The target was bacterial 6-carboxy-5,6,7,8-tetrahydropterin synthase: MFEAQVRVPLSFSHRLEGFGSESQKVHEHTWDVAVTLATAALDQRGASVDFVGLKKDLAELLEPYQGKFLNDCEAFHELQPTAERIAIWVAEKLEKTYPGLIRAVTVGTGEEWARFILEGS

The starting binder was a 126-residue nanobody: QVQLVESGGGLVQAGGSLRLSCAASGNDNHRGVYGWYRQTPGSQRELVATIFRDPGHSAGNTNYVDSVKGRFTISGDNAKNTVYLQMSSLKPEDTAVYYCNLREFKLQELKNPDYWGQGTQVTVSS

The predicted pose of the binder on its target:
């Protein structure tokens, strides 16, 4: 089993109710969005993942949200845009292109992150 | 609470064809990934093919393992809540129990529940 990952930064603002007074204020983050694919197979060239294509698809998915207030975006209409919800939203959108290949999406910094795990089998 | 029911398995000569069906129950929006898996005794289930399904849109992208590319085709029928695996040019090594899987995406509930069918035997004679 091979795992392969790409990361793209997402810069945005949000606010979160129910997580304390500082979180209720609009504040900004630049978080890494990391997508992990898993496969047991290599293609005839010995590669498990097209890194360039995956990174391009992830960057294009995130581009409309760069610099946005996520609470007002359609993707999070009436949902609080937590790291967890961003992770599952990214997984959902990329599953359309990579059905059955995504194993995890991680959102956050190197020190604080949430990971949505898609367990296969 | 989705129940998946496979059908269409059986005995076939090498070079022959079979079509497997996976019917999904329930009235829920089944946005997610359908997959066909297969398993021989003493081995783990292996992925065969996947298709992304979104009820409000046309059939999504498909993926196939290399050993079946060009011989197997996965497709769906939104009106019947059914996914098919058309198997052609069958080989004895395709002999296995074939399972249907659905990994559903429910963003509002932060869930991607996983459903499995009972399996259907495919036997390819030489």
């Amino acid at each position: 089993m091979f795992e392969a990952q790409v990361r793209v930064p997402l810069s945005f603002s949000h606010r979160l109710e129910g997580f304390g007074s500082e979180s209720q204020k609009v504040h900004e983050h630049t978080w890494d969005v990391a997508v992990t694919l898993a496969t047991a197979a290599l293609d005839q060239r010995g590669a498990s993942v097209d890194f360039v294509g995956l990174k391009k698809d992830l960057a294009e998915l995130l581009e409309p949200y760069q610099g946005k207030f996520l609470n007002d975006c359609e993707a999070f209409h009436e949902l609080q845009p937590t790291a967890e919800r961003i992770a599952i939203w990214v997984a959902e959108k990329l599953e359309k292109t990579y059905p059955g290949l995504i194993r995890a999406v991680t959102v956050g910094t190197g020190e604080e992150w949430a990971r949505f795990i898609l367990e296969g089998s | 609470q989705v129940q998946l029911v496979e059908s269409g398995g059986g005995l076939v000569q090498a070079g022959g064809s079979l079509r497997l069906s996976c019917a999904a129950s329930g009235n829920d929006n089944h946005r997610g990934v359908y997959g066909w898996y297969r398993q021989t005794p003493g081995s783990q289930r292996e992925l065969v093919a996947t298709i992304f399904r979104d009820p409000g849109h046309s059939a999504g992208n498909t993926n196939y393992v290399d050993s079946v590319k060009g011989r197997f085709t996965i497709s769906g029928d939104n009106a019947k809540n059914t996914v098919y695996l058309q198997m052609s040019s069958l080989k004895p090594e395709d002999t296995a129990v074939y399972y249907c899987n659905l990994r559903e995406f429910k963003l509002q509930e932060l869930k991607n529940p996983d459903y499995w069918g009972q399996g259907t035997q495919v036997t390819v004679s030489s």

The site centred on a target helix bearing Ile88, Glu92, Glu95 and Lys96, flanked by loop residues Leu79 and Pro99 and by the stretch from Phe116 to Gly120. All structures and effects on binding described here were computed, not measured. Numbering is sequential along each chain, without an antibody scheme. Each step altered the best binder so far, called the parent.

The first step combined Arg31→Phe in CDR1 with Leu110→Phe in CDR3. Arg31 had formed a salt bridge with target Glu92, close to Lys93, and Leu110 had rested on target Arg85. The variant scored far below the parent and had no reliable pose. Phenylalanine cannot form a salt bridge, which may have contributed.

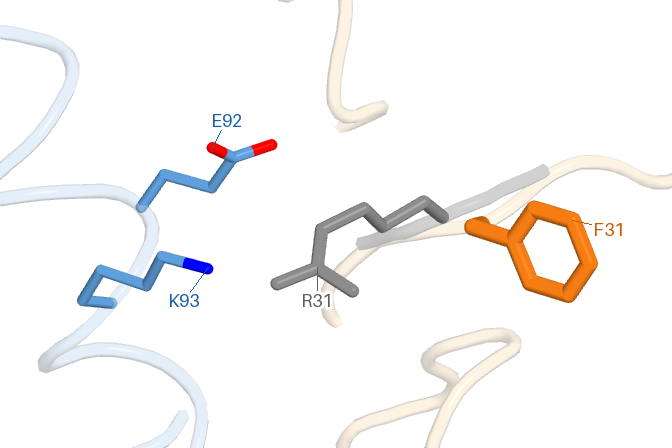
Arg31→Phe, overlaid on the parent's pose near target Glu92 and Lys93, with the old side chain gray, the new one orange and target residues blue. These views use one predicted model apiece and draw its polar contacts as dashes; the text counts only contacts that most of the models share.

Next came Phe52→His in CDR2 and Arg103→His in CDR3. Phe52 had lain against target Glu95 and Lys96, while Arg103 had hydrogen-bonded to the backbone of target Glu119. Predicted binding weakened sharply, and the nanobody could not be placed with confidence. Histidine is more polar than phenylalanine and shorter than arginine, so either contact could have suffered.

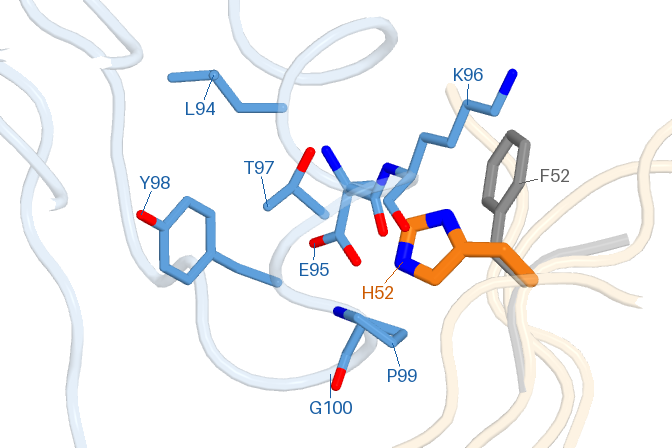
Phe52→His, overlaid on the parent's pose beside target residues Leu94 to Gly100.

Arg103→His was then combined with Val33→Ser in CDR1 and Leu107→Tyr in CDR3. Val33 had touched target Glu95 and Pro99, and Leu107 target Leu79, Ile88 and Trp89. This design also scored far below the parent, with no dependable pose. The shared substitution cast suspicion on position 103, although two nonpolar contacts had been altered as well.

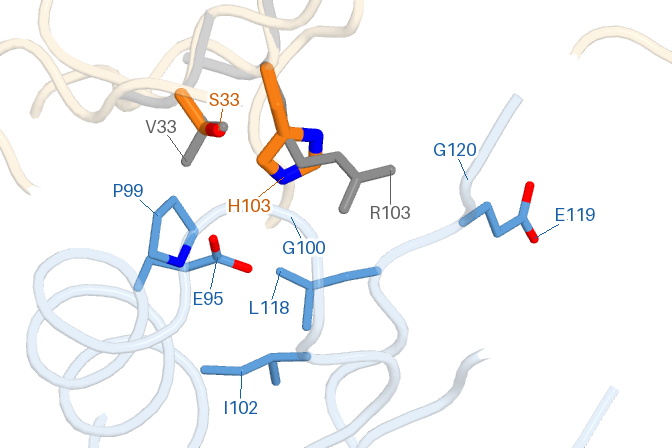
Arg103→His and Val33→Ser, overlaid on the parent's pose near target Glu95, Pro99, Leu118 and Glu119.

The fourth step made Arg31→Thr and Leu110→Glu, at the contacts with target Glu92 and Arg85 respectively. The pair was predicted to weaken binding greatly, and no convincing complex emerged. Glutamate might have paired with Arg85, but target Glu84 lay next door, and removing a positive charge while adding a negative one probably suited this acidic helix poorly.

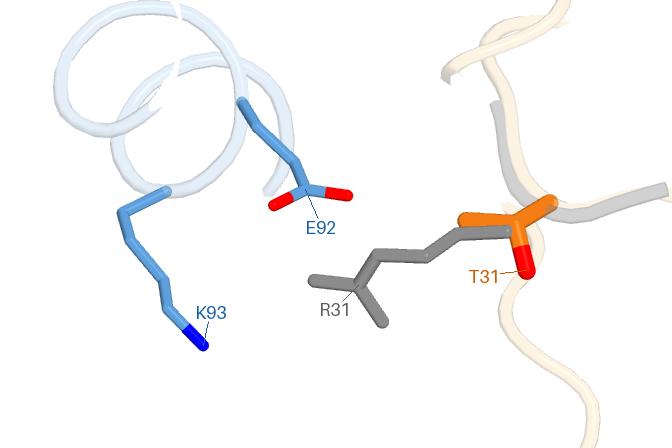
Arg31→Thr, overlaid on the parent's pose beside target Glu92 and Lys93.

Leu107→Ile and Asn112→Ile followed, both in CDR3. Leu107 had covered target Leu79, Ile88 and Trp89, whereas Asn112 had met only target Phe116. The variant scored above the parent and replaced it. Ile107 now lay on target Ile88 and Glu92, and Ile112 spanned target Ile88, Phe116 and Leu118. Trading an amide for a hydrocarbon on this nonpolar patch plausibly outweighed small packing losses at binder Phe52 and Phe105.

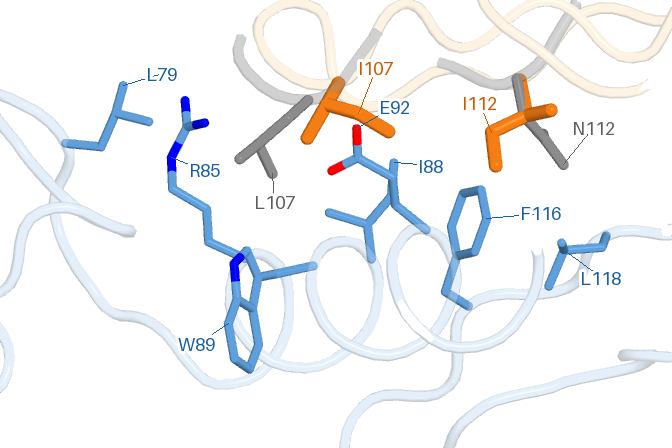
Leu107→Ile and Asn112→Ile among target Leu79, Ile88, Trp89, Glu92, Phe116 and Leu118.

The sixth step introduced Val33→Ile and Phe52→Tyr. Val33 had sat on target Glu95 and Pro99, and Phe52 on target Lys96. Predicted binding weakened. Tyr52 kept its contact, but Ile33 exchanged Pro99 for Lys96, and binder Thr50 and Asn61 lost their hydrogen bonds to the target backbone. The added bulk may have unsettled this edge of the interface.

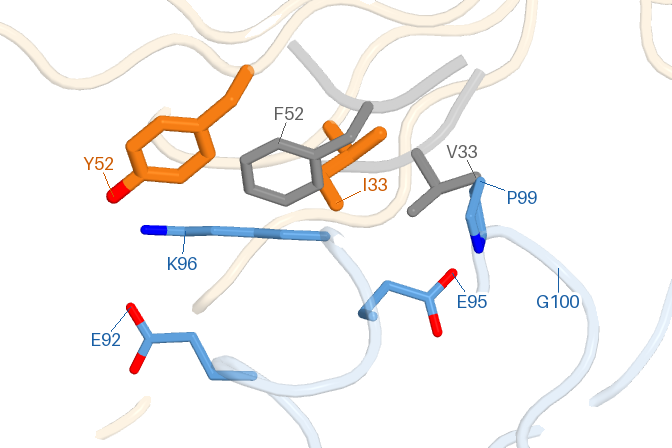
Val33→Ile and Phe52→Tyr near target Glu92, Glu95, Lys96 and Pro99.

Lys111→Arg and Asp114→Leu were tried next, in CDR3. Lys111 had only grazed target Ile88, and Asp114 had touched target Gly120. The pair was predicted to strengthen binding and was carried forward. Arg111 remained peripheral, brushing target Ile88 and Phe116, while Leu114 lay against target Glu119 and Gly120. Removing a carboxylate near Glu119 may have relieved repulsion.

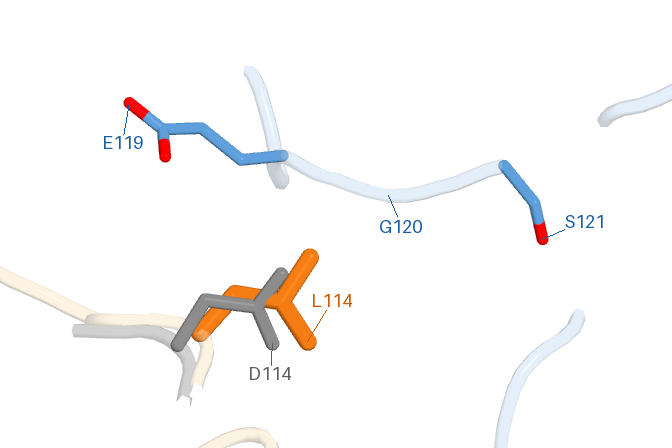
Asp114→Leu beside target Glu119, Gly120 and Ser121.

The eighth step made Val33→Asn, Thr50→His and Ile112→Asn. Val33 and CDR2's Thr50 had both touched target Pro99, the threonine also bonding to its backbone, and Ile112 had covered target Ile88, Phe116 and Leu118. The result scored below the parent. In a shifted pose, Asn33, His50 and Asn112 hydrogen-bonded to target Glu95, Lys96 and Glu119 respectively. However, Asn112 no longer reached Ile88, and binder Arg103 lost a salt bridge that the parent made with Glu95. New hydrogen bonds, which must displace water, apparently did not repay such losses.

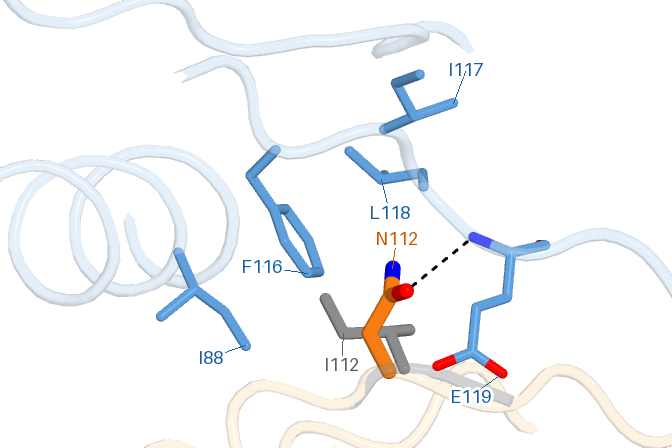
Ile112→Asn near target Ile88, Phe116, Leu118 and Glu119.

Thr50→Val was then paired with Phe105→Leu in CDR3. Thr50 had bonded to the backbone of target Pro99, and Phe105 had lain across target Glu92 and Glu95. Binding was predicted to weaken. Val50 still touched the proline but lacked a hydroxyl, Leu105 merely skimmed Glu92, and binder Arg103 again lost its salt bridge. Leucine probably covered the glutamates' carbon chains less well than a broad ring.

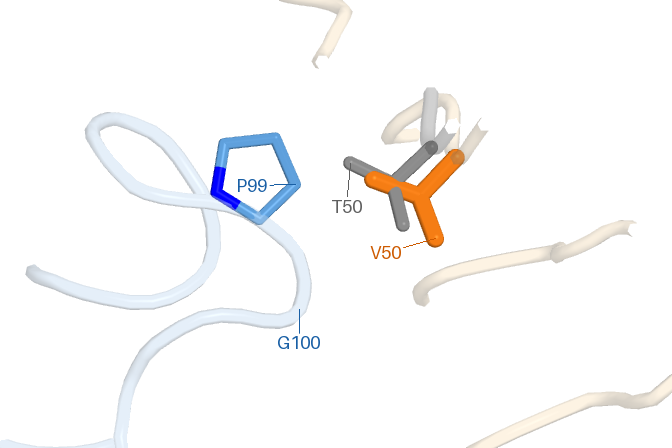
Thr50→Val beside target Pro99 and Gly100.

The tenth step joined Val33→Ile with Phe105→Leu, replacing residues that had both touched target Glu95, with Pro99 on one side and Glu92 on the other. It scored far below the parent, and its pose was uncertain. Each substitution had already appeared in a milder loss, and together they may have spoiled the fit around Glu95.

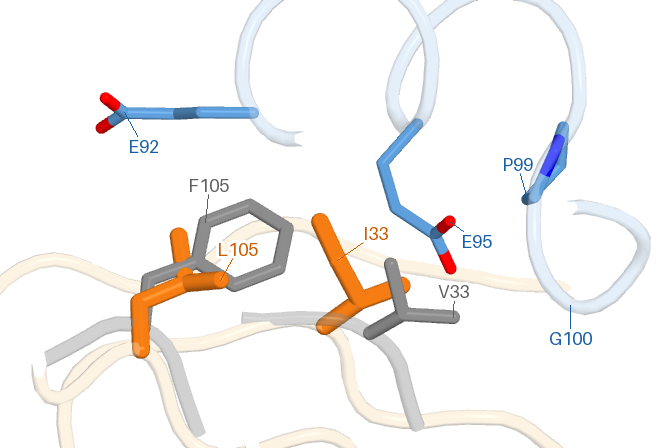
Val33→Ile and Phe105→Leu near target Glu92, Glu95, Pro99 and Gly100.

Thr50→Tyr and Leu110→Trp came next, at the contacts with target Pro99 and Arg85 respectively. Predicted binding fell steeply. With no trustworthy pose, there were no contacts to explain the loss, though either ring may have been too long or bulky for its place.

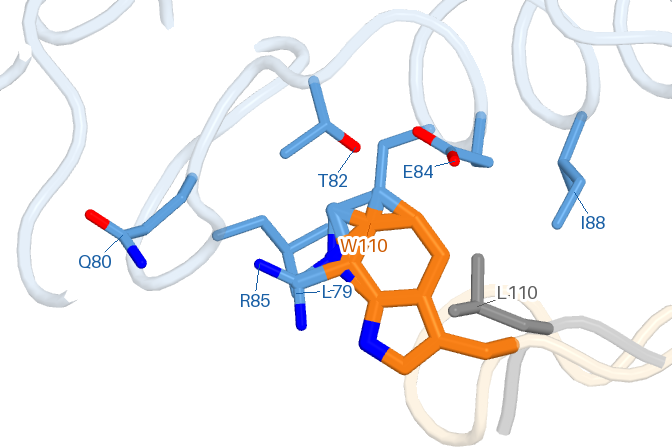
Leu110→Trp, overlaid on the parent's pose near target Leu79, Glu84, Arg85 and Ile88.

The twelfth step combined Thr50→Phe, Phe52→Tyr and Leu110→Tyr, whose original residues had touched target Pro99, Lys96 and Arg85 respectively. This variant scored above the parent and became the new one. The pose shifted, with Phe50 on Pro99 despite losing the hydrogen bond, and Tyr52 still on Lys96. Tyr110 spread across target Leu79, Glu84, Arg85 and Ile88, a mixed surface that could suit a ring with a polar tip. That wider coverage was a plausible source of the gain, but the substitutions were not separated, and Tyr52 had also appeared in a losing design.

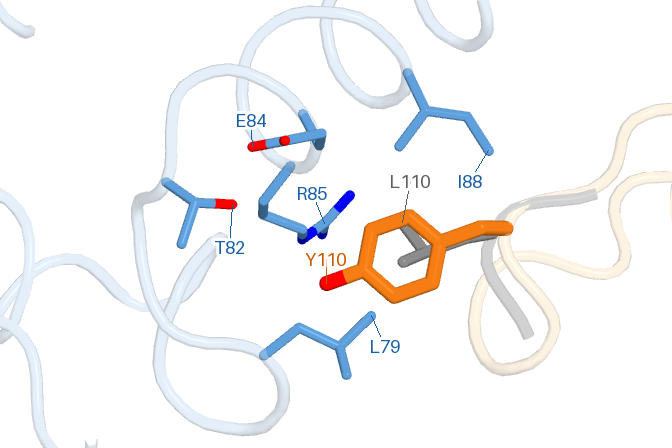
Leu110→Tyr among target Leu79, Thr82, Glu84, Arg85 and Ile88.

Phe50→Leu, Ile107→Thr and Ile112→Val followed. Phe50 had covered target Pro99, both isoleucines had touched target Ile88 and Glu92, and Ile112 had also reached target Ala91 and Phe116. A large weakening of binding was predicted. The pose moved, and although Leu50 and Thr107 kept their partners, Val112 retained only Phe116. The smaller side chains probably left the nonpolar surface around Ile88 poorly covered.

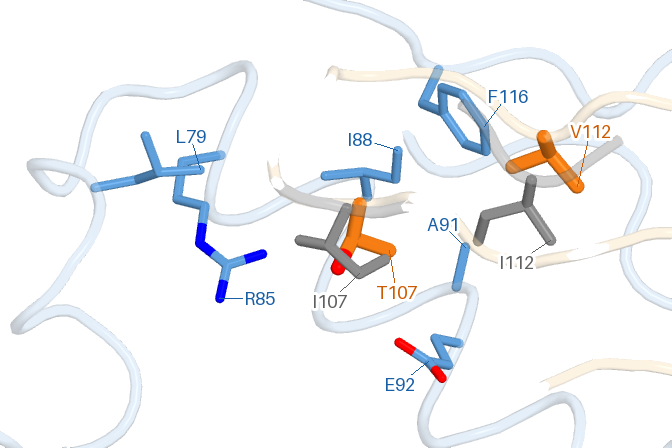
Ile112→Val and Ile107→Thr near target Ile88, Ala91, Glu92 and Phe116.

The fourteenth step made Phe50→Trp and, in CDR3, Pro113→Gly. Phe50 had rested on target Pro99, while Pro113 had only brushed target Glu119. The design scored below the parent. Trp50 kept the proline contact and added a hydrogen bond to the backbone of target Lys96, but Gly113 made no lasting contact and binder Arg103 left target Leu118. Glycine may have loosened a loop that proline had braced.

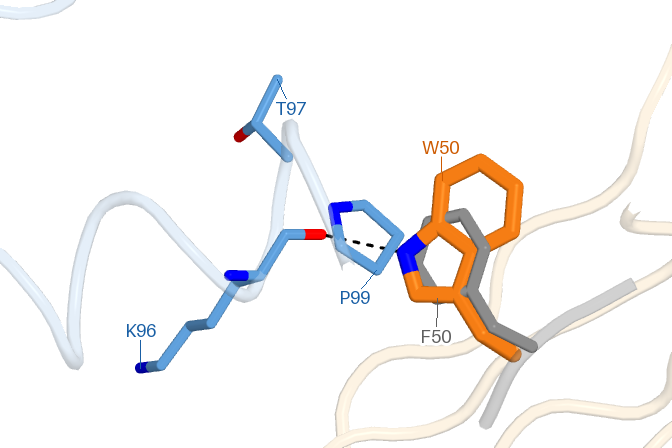
Phe50→Trp beside target Lys96, Thr97 and Pro99.

Arg103→Leu, Arg111→Pro and Ile112→Lys were then combined. Arg103 had paired with target Glu95, touched Leu118 and bonded to the Glu119 backbone. Arg111 had made only glancing contacts, and Ile112 had filled the space between target Ile88 and Phe116. The variant scored far below the parent and lacked a credible pose. Losing the salt bridge, constraining the backbone and putting a charge on a nonpolar patch could each have contributed.

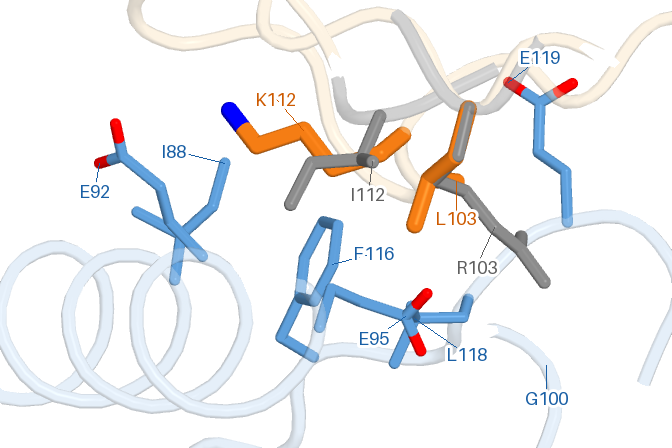
Ile112→Lys and Arg103→Leu, overlaid on the parent's pose near target Ile88, Glu95, Phe116, Leu118 and Glu119.

The best design overall came from the twelfth step and carried Thr50→Phe, Phe52→Tyr, Leu107→Ile, Leu110→Tyr, Lys111→Arg, Asn112→Ile and Asp114→Leu. It scored far above the starting nanobody, with a confidently predicted interface.

Its sequence was: QVQLVESGGGLVQAGGSLRLSCAASGNDNHRGVYGWYRQTPGSQRELVAFIYRDPGHSAGNTNYVDSVKGRFTISGDNAKNTVYLQMSSLKPEDTAVYYCNLREFKIQEYRIPLYWGQGTQVTVSS

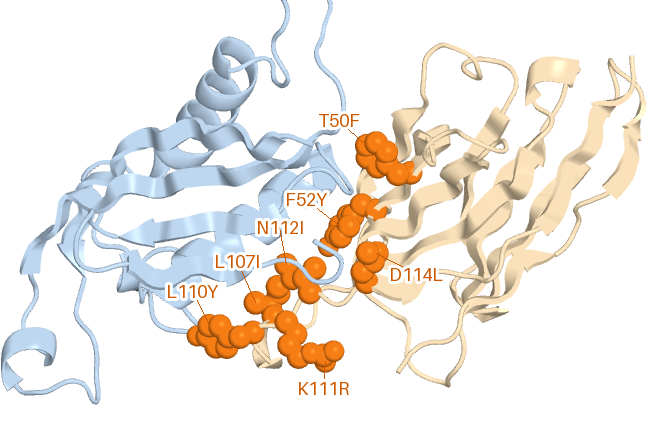
The final complex, with the target pale blue, the binder pale orange and side chains that differ from the start as orange spheres.

The predictions favored a binder that covered the surface around target Ile88 and Phe116 with isoleucines at 107 and 112, and extended toward target Leu79 and Arg85 with tyrosine at 110. Along the acidic helix, they favored keeping binder Arg31 and Arg103 opposite target Glu92 and Glu95, with Phe105 lying across both glutamates. At the edges, the preferred binder placed Val33 and Tyr52 on target Lys96, Phe50 on target Pro99, and leucine in place of aspartate at 114.

The predictions disfavored designs that replaced Arg31, Val33 or Arg103, shrank Phe105, or put smaller or polar residues at 107 and 112. Aromatic rings were not interchangeable, since designs with phenylalanine or tryptophan at 110, or tyrosine or tryptophan at 50, scored below their parents. Because every step changed several residues, these preferences were inferred from combinations. Overall, well-fitted packing and retained salt bridges were predicted to serve this target better than extra hydrogen bonds.